# Side-chain swaps in a minibinder against a bis(5'-nucleosyl)-tetraphosphatase

The target is the asymmetrical bis(5'-nucleosyl)-tetraphosphatase from Mycoplasmatota, or possibly one domain of it: MKYEKSCGAIVLKNIESKLYVLLVQQTAGHWTFPKGHVEKNETEIETALREVKEETNVDIEILEGFREKNVYSPFFNISKEVIFFLGKPINFDLKNRPGEIDVVEWVLVNDALINKITHDANRKILQKAVDFYINNYWKYDK

The starting design is a 66-residue minibinder: SAVTEAEEKDLVSEVFAEAKPGLDFFQRVDMLFSLRGLGRRLVRRGPITADELREALRERVREELN

Computed backbone of the complex, before any changes:
């Protein structure tokens, strides 16, 4: 059994009267959160910060208290886990990583849940992140 | 006296809590940030009392549920 580990972040932004999430479209067409493999000597949070920056050009602040995991087997002999933290953006200048990410976009959370996000496990994690944000952090957003 | 930005967020939380038991997940997301947007706009537009802001937020709840 081979194990793979990736980390990323669910990045939420409140604009005017609406809540947005940062999504990426991978070259295979799948819409998901920015994430990538843990590199040698990185913590989970260091990986998440680096991968969000590399895939989207967004710097983020991690909001404490949220850490959710998906575990699945993409192939018979591989176990993959993806760890997601909750973040807020420091900057808003979007830029995709050429060759890996086709589109980077701020998407209304309800549209992301209904229409955009490809996999049901990621829709479930987004709901948890939004509930956590509403309960713990929405007042601290500018 | 006029509501501050900090007091505005507390009033939004108050009115949201009143509405929340009757809302599903999608409605809760939309409602909270609609109330936040309205509250911010009204406080920025000029002096508003707590009672005036509370009633405006409650009116928005009634509008969103119809």
């Amino acid at each position: 059994m081979k194990y793979e580990k990736s980390c990323g972040a669910i990045v939420l932004k409140n604009i005017e009267s609406k809540l947005y999430v940062l999504l990426v479209q991978q070259t295979a067409g799948h819409w998901t959160f920015p994430k990538g493999h843990v590199e040698k000597n990185e913590t989970e949070i260091e990986t998440a910060l680096r991968e969000v920056k590399e895939e989207t050009n967004v710097d983020i602040e991690i909001l404490e208290g949220f850490r959710e995991k998906n575990v699945y087997s993409p192939f018979f002999n591989i176990s993959k886990e993806v760890i997601f933290f909750l973040g807020k953006p420091i900057n808003f200048d979007l830029k995709n990583r050429p060759g890996e990410i086709d589109v980077v976009e701020w998407v209304l959370v309800n549209d992301a849940l209904i229409n955009k996000i490809t996999h049901d496990a990621n829709r479930k994690i987004l709901q948890k992140a939004v509930d956590f944000y509403i309960n713990n952090y929405w007042k601290y957003d500018k | 006296s006029a509501v501050t930005e900090a007091e505005e967020k507390d009033l939004v939380s108050e009115v949201f809590a009143e509405a929340k038991p009757g809302l599903d997940f999608f409605q809760r997301v939309d409602m909270l940030f609609s109330l936040r947007g309205l509250g911010r706009r009204l406080v920025r537009r000029g002096p508003i009392t707590a009672d005036e802001l509370r009633e405006a937020l409650r009116e928005r709840v009634r509008e969103e549920l119809n």

The site on the target is mostly helical. It includes the hydrophobic residues Val109, Leu113, Ile114, Val130, Ile134 and Trp138, mixed with polar Asn110, Gln127, Asp131, Asn135 and Lys139. Strands contribute Asn14, Lys18 and Leu19, and loops add Ser17 and Asp141.

The binder meets this surface with two helices. Its first helix places Lys9, Asp10 and Val12 near the target's Trp138 and Lys139, and its second lays Phe25, Phe26, Val29, Leu32, Phe33 and Arg36 across the site. Every structure and every effect on binding described here is computed, and none has been measured.

Design 1. K9F/D10E ranks about the same as the starting design. On the binder's first helix, Lys9 hydrogen-bonds to the target backbone at Lys139 and Asp141, while Asp10 forms a salt bridge with the target's Lys139. Phe9 gives up those hydrogen bonds and rests against the target's Trp138 and Lys139, and Glu10 finds no lasting partner. Elsewhere, the binder's Lys20 picks up a hydrogen bond to the target's Asn135. Gains and losses may simply cancel, and neither swap is kept.

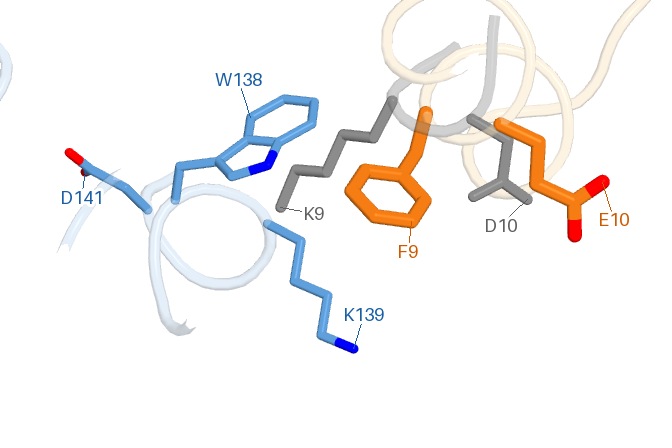
K9F/D10E beside the target's Trp138, Lys139 and Asp141, with old side chains in gray, new ones in orange and target residues in blue. Only one of the repeated predictions is pictured each time, with dashes for its possible hydrogen bonds; the text goes by what most predictions agree on, which may be fewer bonds.

Design 2. V12Y is predicted to weaken binding. Val12, also on the binder's first helix, sits against the target's Trp138, and with tyrosine there the complex can no longer be modelled with confidence. A long aromatic side chain may not fit a space that suits compact valine, so Val12 stays.

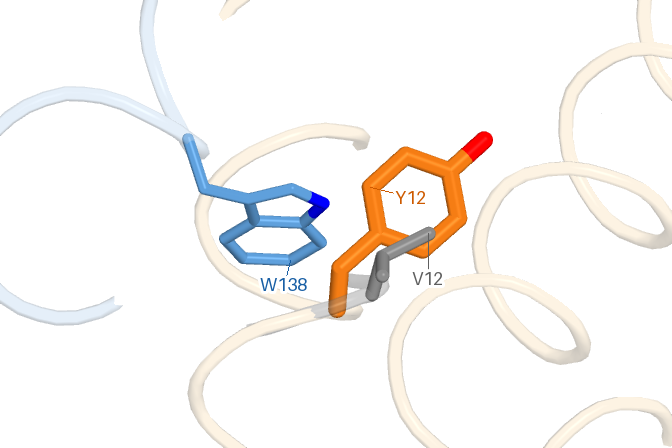
V12Y next to the target's Trp138.

Design 3. F33K is strongly disfavored by the calculation. Phe33, on the binder's second helix, lies against the target's Asn14, Ser17, Leu19 and Tyr133. The lysine variant has no reliable placement on the target. The likely cost is the loss of a broad, flat ring, together with a charge brought close to nonpolar surface. The swap is dropped.

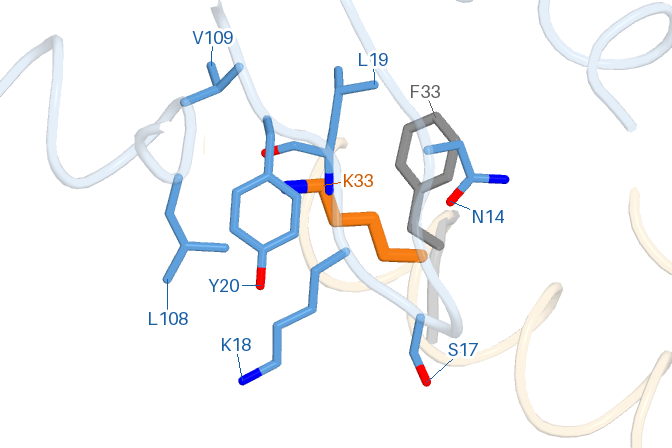
F33K, laid onto the earlier design's pose, with target residues including Asn14, Ser17, Lys18 and Leu19.

Design 4. S13Y/F16K ranks far worse than the starting design. Both positions are on the binder's first helix, where Ser13 only grazes the target's Trp138 and Lys139, and Phe16 just brushes its Ile134. After the swaps, the binding arrangement is uncertain. Such light contacts do not explain so large a drop. Tyrosine might crowd the interface, or lysine might disturb the binder's own packing, but the two effects cannot be separated. Both are left behind.

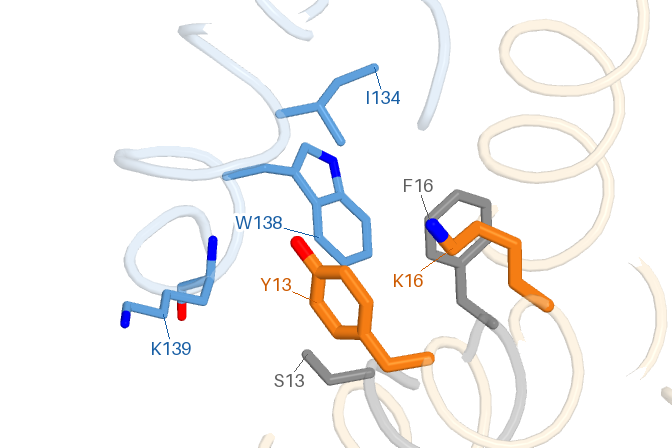
S13Y/F16K near the target's Ile134, Trp138 and Lys139.

Design 5. F33V is expected to reduce affinity sharply. Valine keeps the binder's position 33 hydrophobic, yet the calculation finds no convincing complex. It is probably too short to cover the target's Asn14, Ser17, Leu19 and Tyr133 as the ring does, and its branched shape is less suited to a helix. Greasiness alone seems insufficient here, and Phe33 remains.

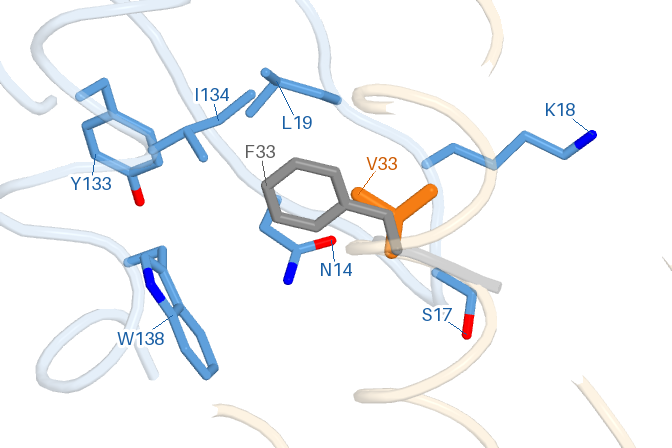
F33V facing the target's Asn14, Ser17, Leu19 and Tyr133.

Design 6. F25N is predicted to be tolerated, with little change in rank. Phe25, on the binder's second helix, spreads over the target's Leu113, Gln127, Val130 and Asp131, whereas the smaller, polar Asn25 reaches only Gln127. The contacts do not explain why this costs so little, but the result shows that a residue can touch a lot of surface without being essential to the prediction. The starting sequence is still the best design so far.

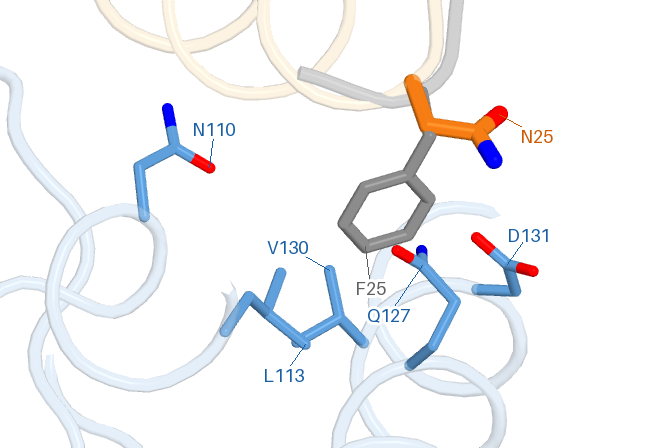
F25N with the target's Leu113, Gln127, Val130 and Asp131.

Design 7. S13T leaves the ranking essentially unchanged. Threonine adds a methyl group to the binder's Ser13 and, like serine, makes only glancing contact with the target's Trp138 and Lys139. There seems to be room for the addition but no reward for it, so it is not carried forward.

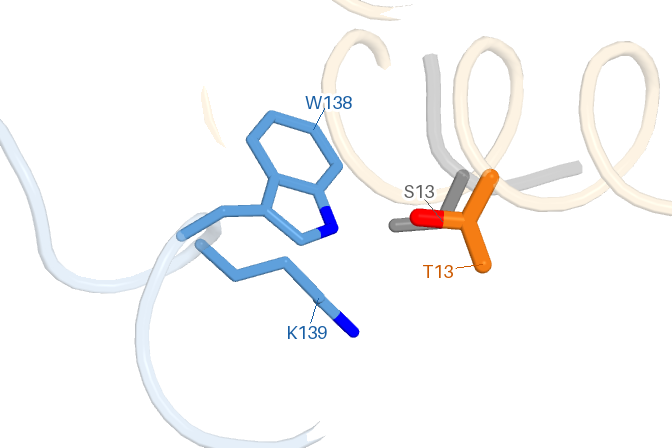
S13T beside the target's Trp138 and Lys139.

Design 8. F33Y is predicted to strengthen binding. The binder's ring still lies against the target's Asn14, Ser17 and Leu19, though no longer Tyr133, and the new hydroxyl allows a hydrogen bond to its Asp141. The binder's Lys20 also gains a hydrogen bond to the target's Asn135. Tyrosine plausibly suits this mixed patch because it preserves the flat face that lysine and valine lack while adding a polar tip. This becomes the best design so far.

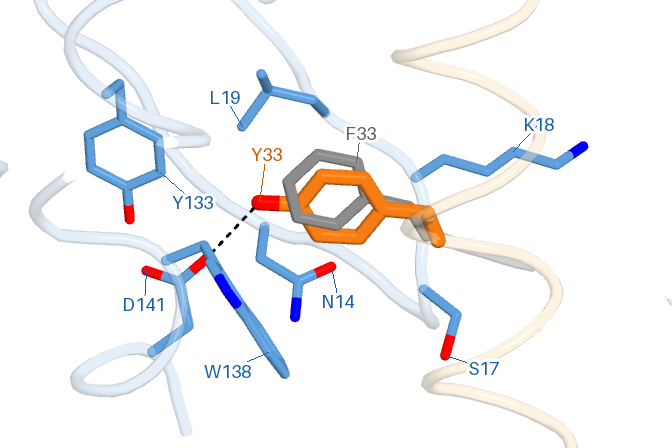
F33Y among the target's Asn14, Ser17, Leu19, Tyr133 and Asp141.

Design 9. L32K, made on the F33Y background, is predicted to be highly damaging. Leu32, on the binder's second helix, nestles against the target's Ile134 and Trp138. With lysine in its place, no trustworthy pose emerges. Burying a charged amine against those nonpolar side chains would be costly, which may explain the result. The swap is discarded.

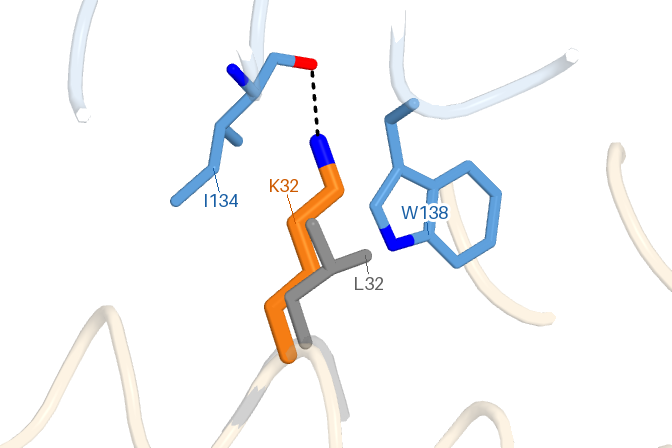
L32K opposite the target's Ile134 and Trp138.

Design 10. V12R ranks far below the best design so far. Arginine replaces the binder's small hydrophobic contact with the target's Trp138, and the model cannot place the variant with any assurance. Arginine can stack on tryptophan in other settings, but this result and V12Y both suggest that the position is a poor home for long side chains with polar ends. Val12 is retained.

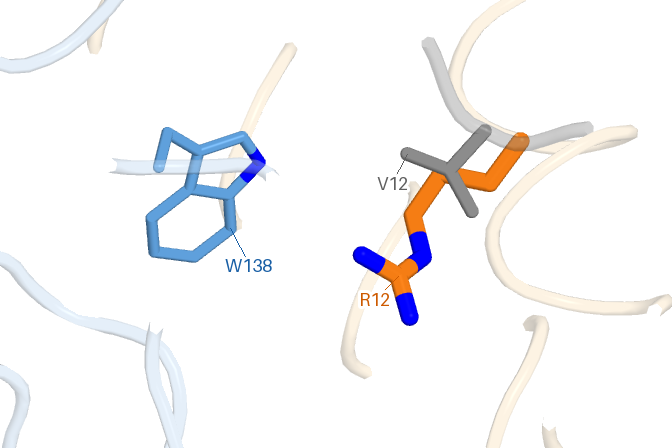
V12R next to the target's Trp138.

Design 11. V12I/L32F is favored by the calculation. Both binder positions keep their partners, with Ile12 against the target's Trp138 and Phe32 against its Ile134 and Trp138. The binder's Phe16 now settles onto the target's Ile134, and its Tyr33 hydrogen-bonds to the target's Asn14. Some hydrogen bonds disappear, from the binder's Phe26 backbone to the target's Asn110 and from its Arg36 to the target backbone at Asp141 and Lys142. Somewhat larger nonpolar side chains may fill the space around the tryptophan better, though neither swap can be credited alone. Both join F33Y in the best design so far.

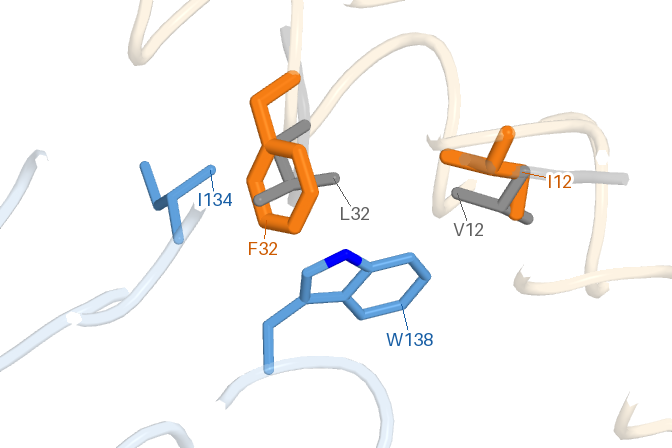
V12I/L32F around the target's Ile134 and Trp138.

Design 12. F32Y ranks worse than the best design so far. The binder's Tyr32 keeps the contacts with the target's Ile134 and Trp138 and adds a hydrogen bond to its Asp141, which also forms a salt bridge with the binder's Arg36. Meanwhile, the binder's Ser13 loses a hydrogen bond to the target's Trp138. The new polar contacts may not repay the cost of stripping water from the groups involved. The same added hydroxyl that is favored at position 33 is disfavored one residue away, and Phe32 stays.

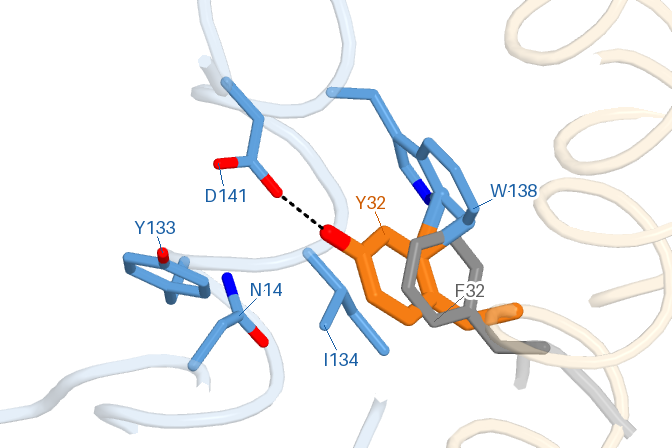
F32Y with the target's Ile134, Trp138 and Asp141.

Design 13. Y33I is predicted to weaken binding greatly. The binder's Tyr33 hydrogen-bonds to the target's Asn14 and lies across Asn14, Ser17, Lys18 and Leu19. Ile33 touches only Ser17, and a new contact between that serine and the binder's Arg36 evidently does not compensate. As with valine, a branched aliphatic side chain appears unable to stand in for the ring, so Tyr33 is kept.

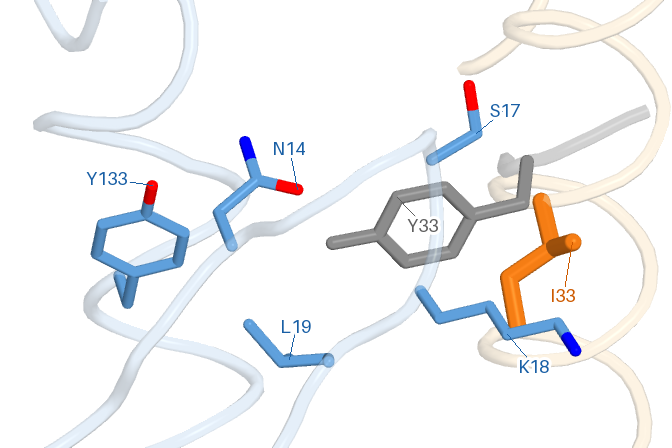
Y33I facing the target's Asn14, Ser17, Lys18 and Leu19.

Design 14. F25Y/R36P is heavily disfavored by the calculation. Beforehand, the binder's Phe25 covers the target's Val109, Leu113, Gln127, Val130 and Asp131, and its Arg36 leans on the target's Trp138. Afterwards, the complex has no dependable structure. Proline is the natural suspect, since it lacks the backbone amide hydrogen that a helix needs and position 36 lies within the second helix. Tyr25 is not tested alone, however, and may contribute. Neither swap is adopted.

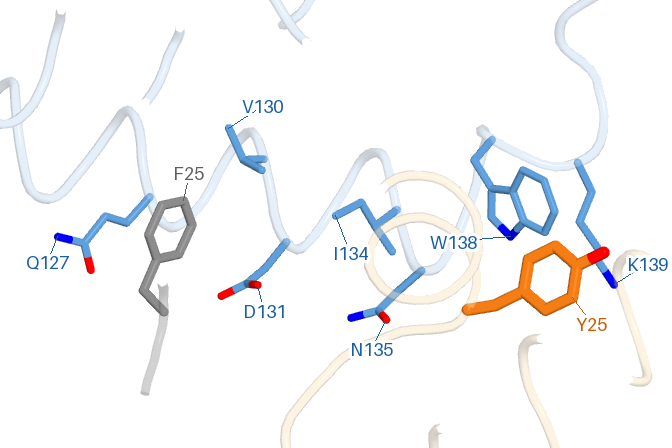
F25Y, with the variant laid onto the earlier design's pose, alongside target residues including Gln127, Val130, Asp131 and Ile134.

Design 15. R36Q is expected to enhance affinity substantially. Where the binder's Arg36 simply rests on the target's Trp138, Gln36 hydrogen-bonds to both Asn14 and Trp138 and lies against Ser17 and Trp138. Its neighbors adjust: the binder's Tyr33 switches its hydrogen bond from the target's Asn14 to the Leu19 backbone, and Lys9 switches from the target backbone at Lys139 to that at Trp138. The binder's Ser13 loses its bond to the tryptophan. Glutamine's shorter, neutral side chain can both donate and accept hydrogen bonds, which probably lets it bridge these two parts of the site. The swap is added to the best design so far.

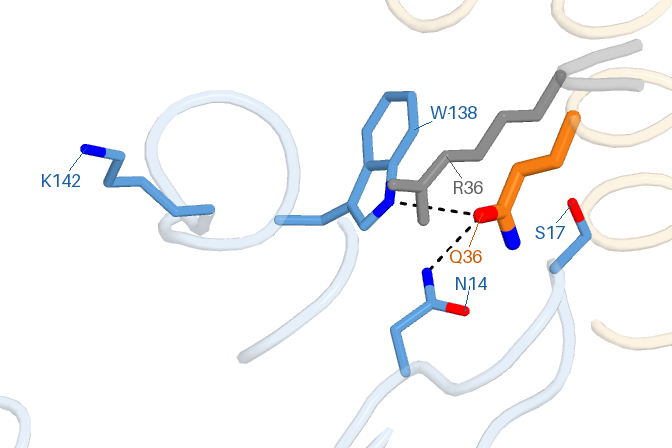
R36Q with the target's Asn14, Ser17, Trp138 and Lys142.

Design 16. F16W/F32Q ranks far worse than the best design so far. The binder's Phe16 and Phe32 both press on the target's Ile134, and Phe32 also meets its Trp138. With both replaced, the pose becomes uncertain. A polar residue at position 32 would fit the pattern of L32K and F32Y, but the bulkier Trp16 could also be responsible. Both swaps are dropped.

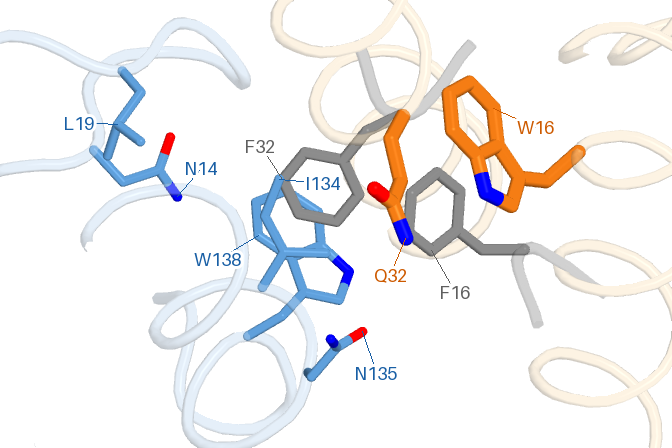
F16W/F32Q near target residues including Ile134, Asn135 and Trp138.

The best design overall is design 15, which carries V12I/L32F/F33Y/R36Q, ranks far better than the start and has a confidently predicted interface: SAVTEAEEKDLISEVFAEAKPGLDFFQRVDMFYSLQGLGRRLVRRGPITADELREALRERVREELN

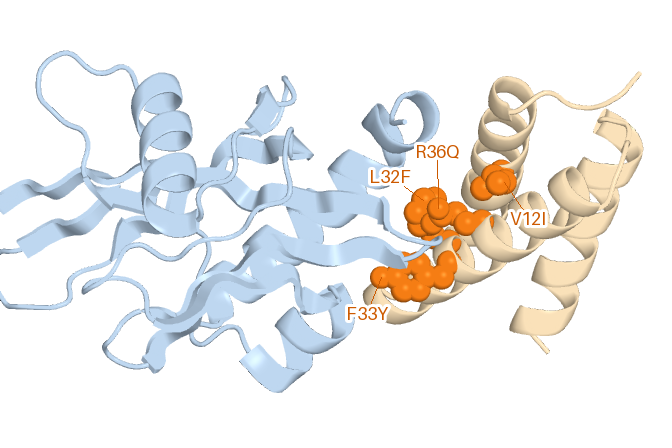
The whole final complex, with the target in pale blue, the binder in pale orange and the side chains that differ from the start as orange spheres.

For this target, the predictions favor a nonpolar cluster around its Ile134 and Trp138. The binder supplies it with Ile12, Phe16 and Phe32, although the isoleucine and the position 32 phenylalanine are only shown to help as a pair. Beside that cluster, the calculation prefers an aromatic ring at binder position 33, with tyrosine ahead of phenylalanine, to cover the target's Leu19 region and offer a hydrogen bond. At binder position 36 it strongly favors glutamine over arginine, linking the target's Asn14 and Trp138.

Toward the edges, the final model pairs the binder's Asp10 with the target's Lys139, Lys20 with Asn135 and Arg28 with Asp131, while the binder's Phe25 and Phe26 cover the target's Leu113 patch. Binder positions 9, 10, 13 and 25 accept some swaps with little predicted effect. The predictions argue against tyrosine or arginine at position 12, charged or polar groups at 32, and lysine or branched aliphatic residues at 33. With less certainty, because these swaps come in pairs, they also discourage replacing Phe16, putting a bulky ring at 13 or placing proline in the second helix.